# Fitting a nanobody to a Kingella surface adhesin

A binder that covers greasy and polar groups together has two jobs: it must bury nonpolar surface snugly, and it must replace the hydrogen bonds that polar groups give up as water leaves. This site, on a surface-adhesin E family protein from Kingella, posed both problems, with aromatic and aliphatic side chains lying among amides, hydroxyls and carboxylates. The binder was a 112-residue nanobody (VHH).

Target sequence, possibly a single domain of the protein: MKKLSVLLCLLGLSGTGWAESLIIIGITNDGVLYGDLSSRTPNRAWFVYNYTKPQKLPFNPRKFYTQVKFYVEINCSTRQLAILTSISYSRSGRVIDNQTPQYPQLSYVTPGTWGEDMYQFVCHSYPQ

Starting nanobody: EVQLVESGGGLVQAGGSLRLSCVASGIDNFGIYSAWYRQPPGNERDWVATISPDRTGYADSVKGRFTVSRDNAKNTLYLQMNSLEPEDTATYYCWDWFHQIWGQGTLVTVSS

Predicted starting complex, target first:
């Protein structure tokens, strides 16, 4: 019975708090964009982008990533966003790069881009 | 609309220098990664240089000769190219990672 209890704890721990609240918010020719419902605030959320093909790492084209997670702040009234953190993952799920700028840069949300999908996820889910 | 516009290309003698510029419009500044790529005639687009807030990186073929920089006040990405060789002949493109957009390109021709 102790072994069964340990197994249930491990399964429960494995099944909690990871990525259970990701929803698809955009589909493109090269991947799928997800929003994380559990992290969403009135002006921030985590996002995940899964590429269909491996991408060359921006600073080392001999290394490849298949997923990026990024934390975004959005100003819903001005339609601006800033990437606070980005984390690139290999196919095996290892972190192979990350960036947390000291001075995150603002960008205007552009229709037909990731920015529009992120804006809608954060701003239109609450604006009532 | 977000657009990237390269300029500063042209014909230059081997051993010469050029400075390319890439002006972003429709955004206040570049995202985390900005990069230069180049496409030699009849070949695929190759990575040249990348800049982020904390780092720069270069392809081995240009390391020590090319310098990438960014002027946030002018919303402009630069590529300083020194000691140019005929093998550097290509259309040079700037790229913004976050918006996933490319410029139209500027042609650099290096003559012997």
């Amino acid at each position: 019975m102790k072994k069964l209890s340990v197994l249930l704890c491990l399964l429960g721990l494995s099944g909690t708090g990871w990525a259970e609240s990701l929803i698809i918010i955009g589909i493109t020719n090269d991947g799928v964009l997800y929003g994380d419902l559990s992290s969403r605030t009135p002006n921030r959320a985590w996002f995940v982008y899964n590429y269909t093909k491996p991408q060359k790492l921006p600073f080392n084209p001999r290394k490849f990533y298949t997923q990026v997670k990024f934390y975004v702040e959005i100003n819903c009234s001005t339609r601006q966003l800033a990437i606070l953190t980005s984390i690139s993952y290999s196919r095996s799920g290892r972190v192979i790069d990350n960036q947390t700028p000291q001075y995150p840069q603002l960008s205007y949300v552009t229709p037909g881009t990731w920015g529009e999908d992120m804006y809608q996820f954060v701003c239109h889910s609450y604006p009532q | 609309e977000v657009q990237l516009v390269e300029s500063g290309g042209g014909l230059v003698q081997a051993g010469g220098s050029l400075r390319l510029s890439c002006v972003a419009s429709g955004i206040d500044n570049f995202g985390i990664y900005s990069a230069w790529y180049r496409q030699p005639p009849g070949n695929e687009r190759d990575w040249v240089a990348t800049i982020s807030p904390d780092r720069t990186g270069y392809a081995d073929s240009v390391k020590g000769r090319f310098t990438v920089s960014r002027d946030n006040a002018k919303n402009t990405l630069y590529l300083q190219m020194n000691s140019l060789e005929p093998e550097d002949t290509a259309t040079y493109y700037c790229w913004d990672w976050f918006h996933q957009i490319w410029g139209q390109g500027t042609l650099v021709t290096v003559s012997s």

All structures and changes in binding described here were computed, and none was measured. Residues are numbered sequentially along each chain, without an antibody numbering scheme. Each round mutated the best design so far, called the reference, and was judged against it.

At the start, the nanobody's Tyr33, Trp47, Thr50 and Arg55 gathered around target Phe59, with Tyr33 and Arg55 also engaging target Asp97. In CDR3, Trp97 and Phe98 covered a nonpolar patch that included target Val68, Leu81, Ile83 and Met118.

## Round 1: G57N

Gly57 in CDR2 only grazed target Phe59. With asparagine in its place, the design came out behind in the prediction. The complex could not be modelled reliably, so the new contacts were unknown. The position may have needed glycine's small size or unusual backbone freedom.

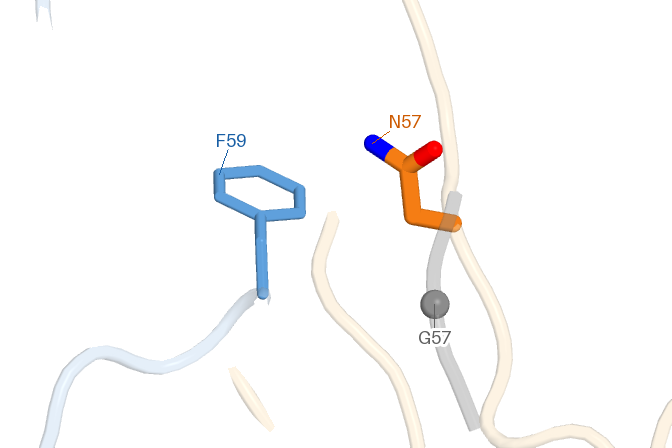
G57N near target Phe59, with the old residue in gray, the new side chain in orange and the target in blue. Each close-up shows one of several predicted models, with close polar atoms joined by dashes; the text follows the consensus of the predictions, so the two can differ.

## Round 2: S52W

Ser52 in CDR2 lay against target Phe59 and hydrogen-bonded to target Gln99. The tryptophan variant came out about level in the prediction and was not kept. Its ring touched both residues, but the hydrogen bond was gone. Binder Tyr33 also lost its hold on target Phe59 and Asp97, while Ile32 traded target Ile83 for Gln105. Added surface apparently just offset these losses.

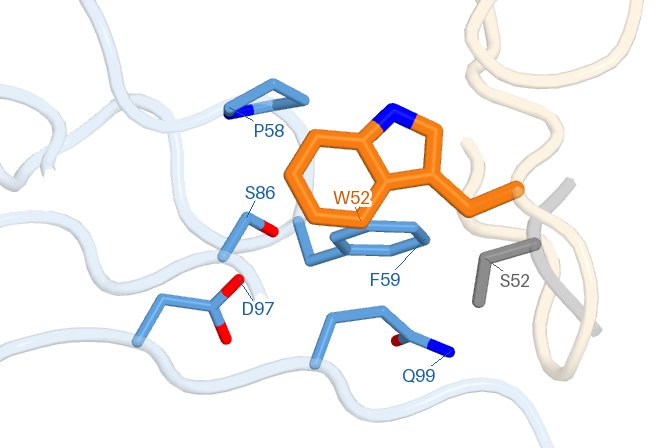
S52W with target Pro58, Phe59, Asp97 and Gln99.

## Round 3: D54H

Asp54 in CDR2 made only glancing contact with target Gln99. Histidine put the design far behind in the prediction, with no dependable binding arrangement. So faint a contact did not explain the loss, though the short carboxylate may have helped shape the CDR2 turn.

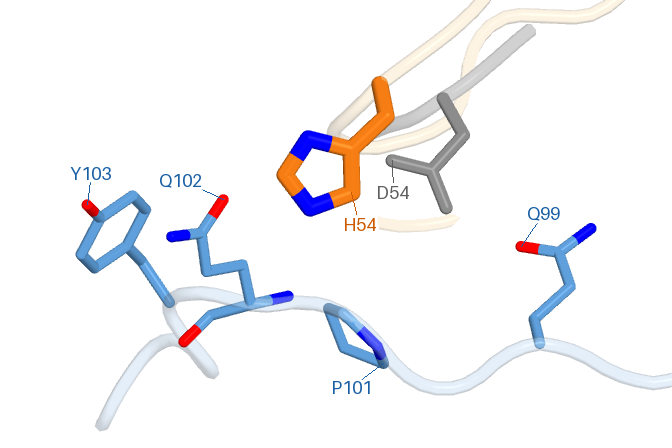
D54H beside target Gln99, Pro101, Gln102 and Tyr103.

## Round 4: G57I

Gly57, at the fringe of target Phe59, was replaced by isoleucine. This design came out far behind in the prediction, and its placement on the target was uncertain. A branched side chain restricts the backbone, which could have outweighed any benefit of a greasy group near the ring.

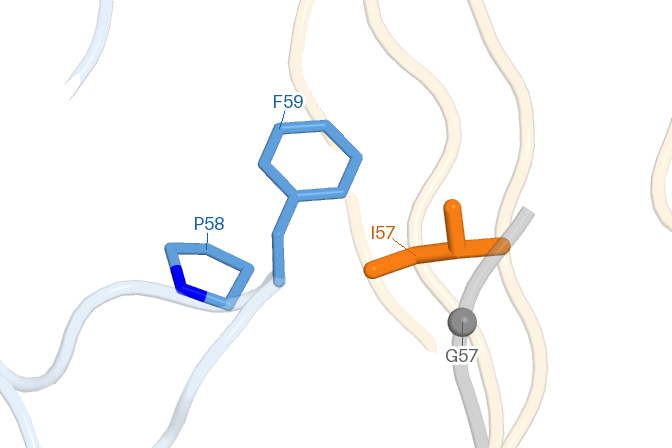
G57I with target Pro58 and Phe59.

## Round 5: Q100K

Gln100 in CDR3 brushed target Asp30, Tyr51 and Trp114. With lysine there, the design came out ahead in the prediction and became the reference.

Lys100 formed a salt bridge with target Asp30, hydrogen-bonded to target Tyr49, and rested against that tyrosine and target Trp114. Binder Phe98 gained contact with target Gly115, while Trp97 left target Ile83. Lysine probably suited the spot because its hydrocarbon stem could lie along aromatic rings while its charged tip reached the carboxylate.

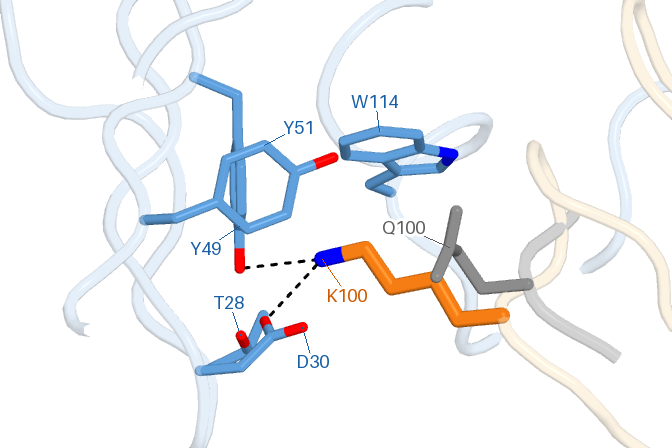
Q100K among target Asp30, Tyr49, Tyr51 and Trp114.

## Round 6: K100N

Lys100, with its links to target Asp30, Tyr49 and Trp114, was changed to asparagine. The prediction placed this variant far behind. Asn100 managed a hydrogen bond to target Asp30 but missed the aromatic residues. Binder Trp97 also lost target Trp114, and Phe98 lost target Leu81 and Gly115. A short, neutral amide seemed unable to anchor the loop as lysine had.

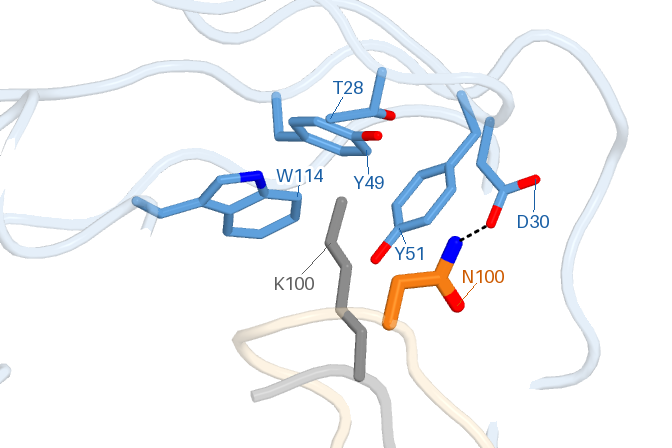
K100N with target Asp30, Tyr49, Tyr51 and Trp114.

## Round 7: T50V

Thr50 in CDR2 touched target Pro58 and Phe59 and hydrogen-bonded to the Pro58 backbone. Valine came out far behind in the prediction, and no trustworthy complex emerged. Valine has nearly the same shape but a methyl in place of the hydroxyl, so the missing hydrogen bond was the likeliest cause.

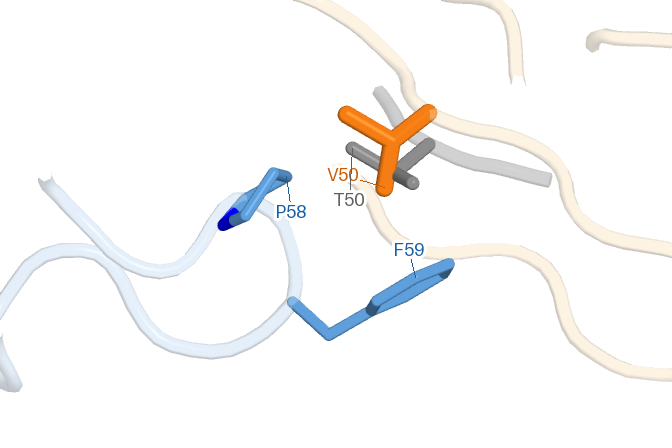
T50V against target Pro58 and Phe59.

## Round 8: W97R

Trp97 in CDR3 hydrogen-bonded to target Tyr65 and nestled against target Val68 and Trp114. The arginine variant fell far behind in the prediction and could not be positioned with confidence. Arginine can donate hydrogen bonds, but its flexible, charged side chain was probably a poor substitute for a broad ring in these largely nonpolar surroundings.

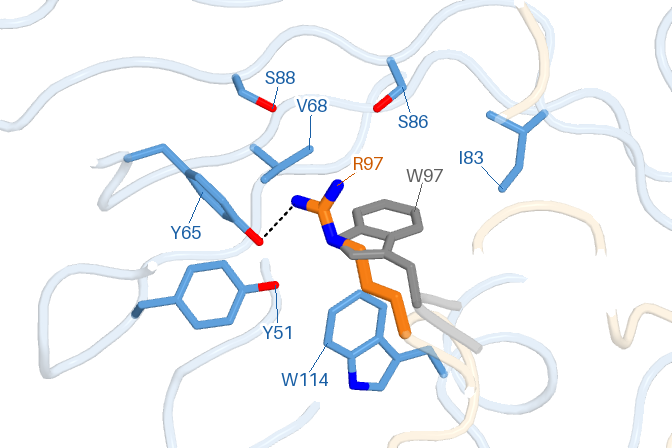
W97R among target Tyr65, Val68, Ile83 and Trp114.

## Round 9: W97L

The same Trp97, spanning target Tyr65, Val68 and Trp114, was changed to leucine. This too came out far behind in the prediction, with its binding arrangement unresolved. Greasiness alone appeared insufficient. Together, the arginine and leucine variants suggested a need for the indole's combination of flat surface and hydrogen-bond donor.

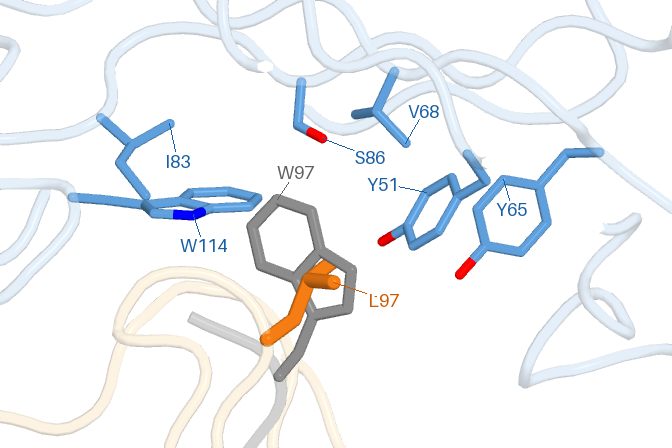
W97L with target Tyr51, Tyr65, Val68 and Trp114.

## Round 10: I51R

Ile51 in CDR2 scarcely met target Phe59. Arginine left the design behind in the prediction and found no lasting partner on the target.

Contacts shifted elsewhere. Binder Asp54, Arg55 and His99 gained interactions with the target's Gln102 backbone, Gln99 and Thr113, respectively. However, Ile32 lost target Ile83, Tyr33 lost target Phe59, and Lys100 lost its hydrogen bond to target Tyr49. Isoleucine here usually faces a nanobody's core, so the mutation may have disturbed the support beneath the loops.

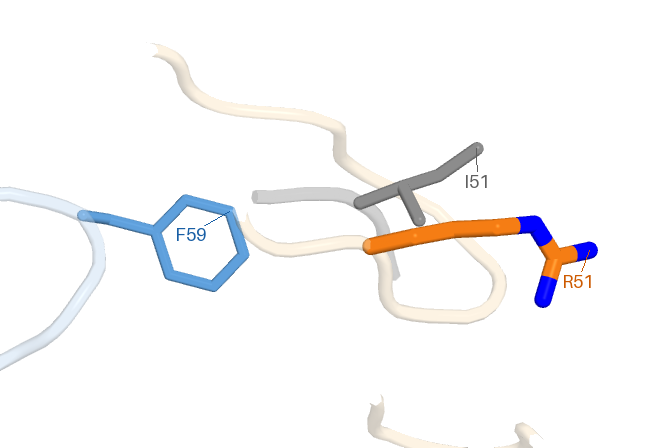
I51R near target Phe59.

## Round 11: G57S

Gly57, still in marginal contact with target Phe59, was replaced by serine. The result was far behind in the prediction. Yet Ser57 touched Phe59 and hydrogen-bonded to its backbone, so the contacts did not account for the outcome. Since asparagine, isoleucine and even small serine all trailed, a backbone conformation best suited to glycine was a plausible explanation.

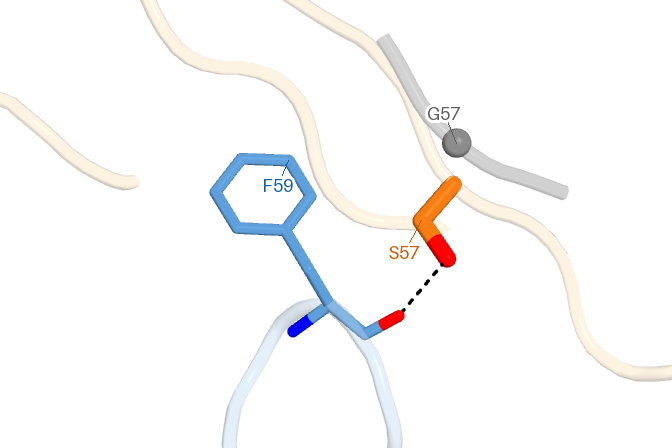
G57S beside target Phe59.

## Round 12: I32F

Ile32 in CDR1 leaned on target Ile83. Phenylalanine came out far ahead in the prediction, and this design became the reference, carrying Lys100 with it.

Phe32 kept the Ile83 contact and extended to target Ser86, Gln99 and Pro101. Hydrogen bonds also appeared from the binder's Phe30 backbone and Arg70 to target Gln105, and from binder Asp54 to the target's Gln102 backbone. The ring probably filled space that isoleucine had left open, helping the neighbouring loops settle.

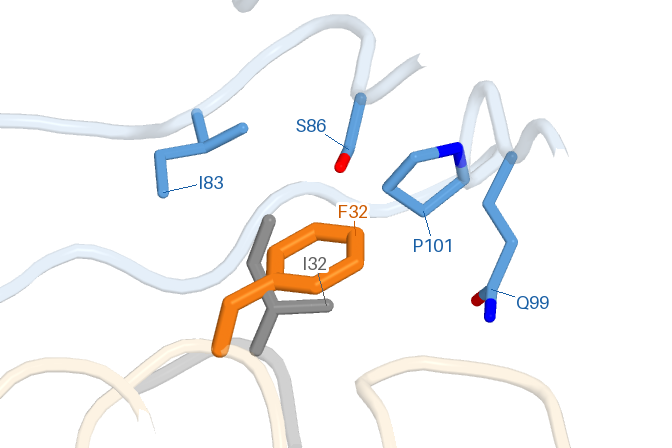
I32F among target Ile83, Ser86, Gln99 and Pro101.

## Round 13: G26D, D28H and G31T

Three CDR1 positions changed together. Gly26 had no persistent contact with the target, Asp28 rested on target Tyr108, and Gly31 grazed target Gln105. The combination came out ahead in the prediction, and all three mutations entered the reference.

Asp26 remained clear of the target, His28 just reached target Thr110, and Thr31 hydrogen-bonded to target Ser107. Binder Trp47 gained a hydrogen bond to the target's Pro58 backbone and His99 met target Thr113, while Ile27 lost target Thr110. The Thr31 bond offered a possible explanation, but this round could not separate the contributions.

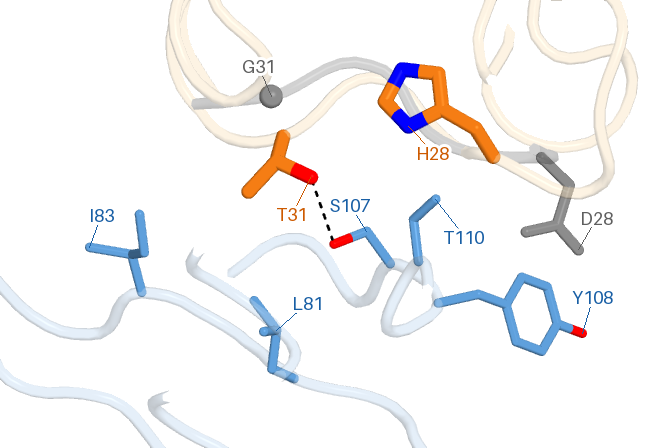
G31T and D28H with target Ser107, Tyr108 and Thr110.

## Round 14: D26G

Asp26, which had no regular partner on the target, was returned to glycine. The two designs came out about even in the prediction, so the reference kept Asp26. Glycine also stayed clear of the target. The preceding gain therefore probably came from D28H, G31T or both.

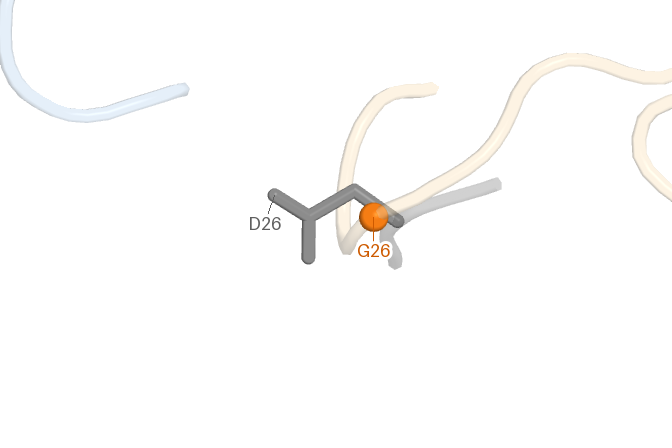
D26G, with no target residue near enough to be drawn.

## Round 15: P53K

Pro53 in CDR2 sat against target Pro101 and Gln105. Lysine came out far behind in the prediction. It kept Pro101 but exchanged Gln105 for target Tyr103, and binder Phe32 lost target Gln99 as Tyr33 gained it. The new charge formed no salt bridge, and losing proline's rigidity may have loosened the turn.

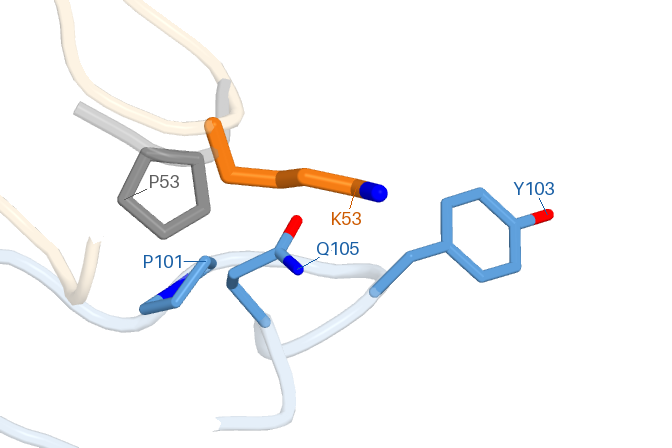
P53K with target Pro101, Tyr103 and Gln105.

## Round 16: K100I

Lys100, paired with target Asp30 and in contact with target Tyr49 and Trp114, was changed to isoleucine. In the prediction, the variant finished far behind.

Ile100 touched only target Asp30, setting hydrocarbon against a carboxylate. Binder Trp97 picked up target Tyr51 and Phe70, and the Phe30 backbone replaced Thr31 as the partner of target Ser107, but these shifts apparently did not compensate. Lysine's advantage over glutamine, asparagine and isoleucine pointed to a need for positive charge with sufficient reach.

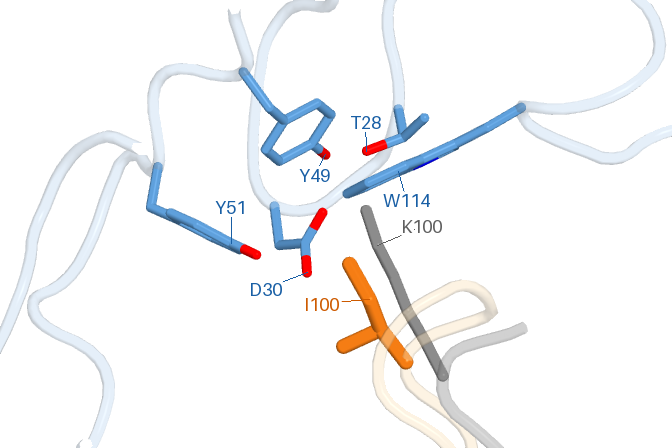
K100I among target Asp30, Tyr49, Tyr51 and Trp114.

## The final design

The best design was the reference from round 13, carrying G26D, D28H, G31T, I32F and Q100K. It came out far ahead of the starting nanobody in the prediction, and its interface was modelled with confidence.

Final nanobody: EVQLVESGGGLVQAGGSLRLSCVASDIHNFTFYSAWYRQPPGNERDWVATISPDRTGYADSVKGRFTVSRDNAKNTLYLQMNSLEPEDTATYYCWDWFHKIWGQGTLVTVSS

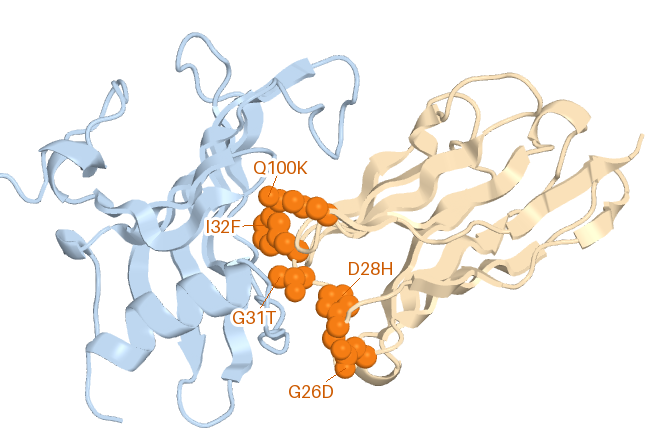
The whole final complex, with the target in pale blue, the binder in pale orange and the side chains that differ from the start as orange spheres.

## What this target wants from a binder

The predictions favored aromatic side chains over the target's nonpolar surface. Binder Phe32 spanned target Ile83, Ser86, Gln99 and Pro101, while Trp97 covered target Val68, Ile83 and Trp114 and hydrogen-bonded to target Tyr65. Phe98 lay against target Leu81, Ile83 and Met118, though it was never varied.

They also favored well-placed polar groups: a long, positive side chain at binder position 100 for target Asp30 and Tyr49, and a hydroxyl at position 50 for the target's Pro58 backbone. Binder Tyr33, Trp47 and Arg55 completed the modelled grip around target Pro58, Phe59 and Asp97, but were not tested. His28 and Thr31 were supported only jointly, and the changes tried at positions 26 and 52 made little difference.

In CDR2, the predictions favored keeping Ile51, Pro53, Asp54 and Gly57, probably for the loop's shape. They weighed against adding a side chain at position 57, a long cation at 51 or 53, or histidine at 54, and against giving up the hydroxyl at 50, the indole at 97 or the charge at 100.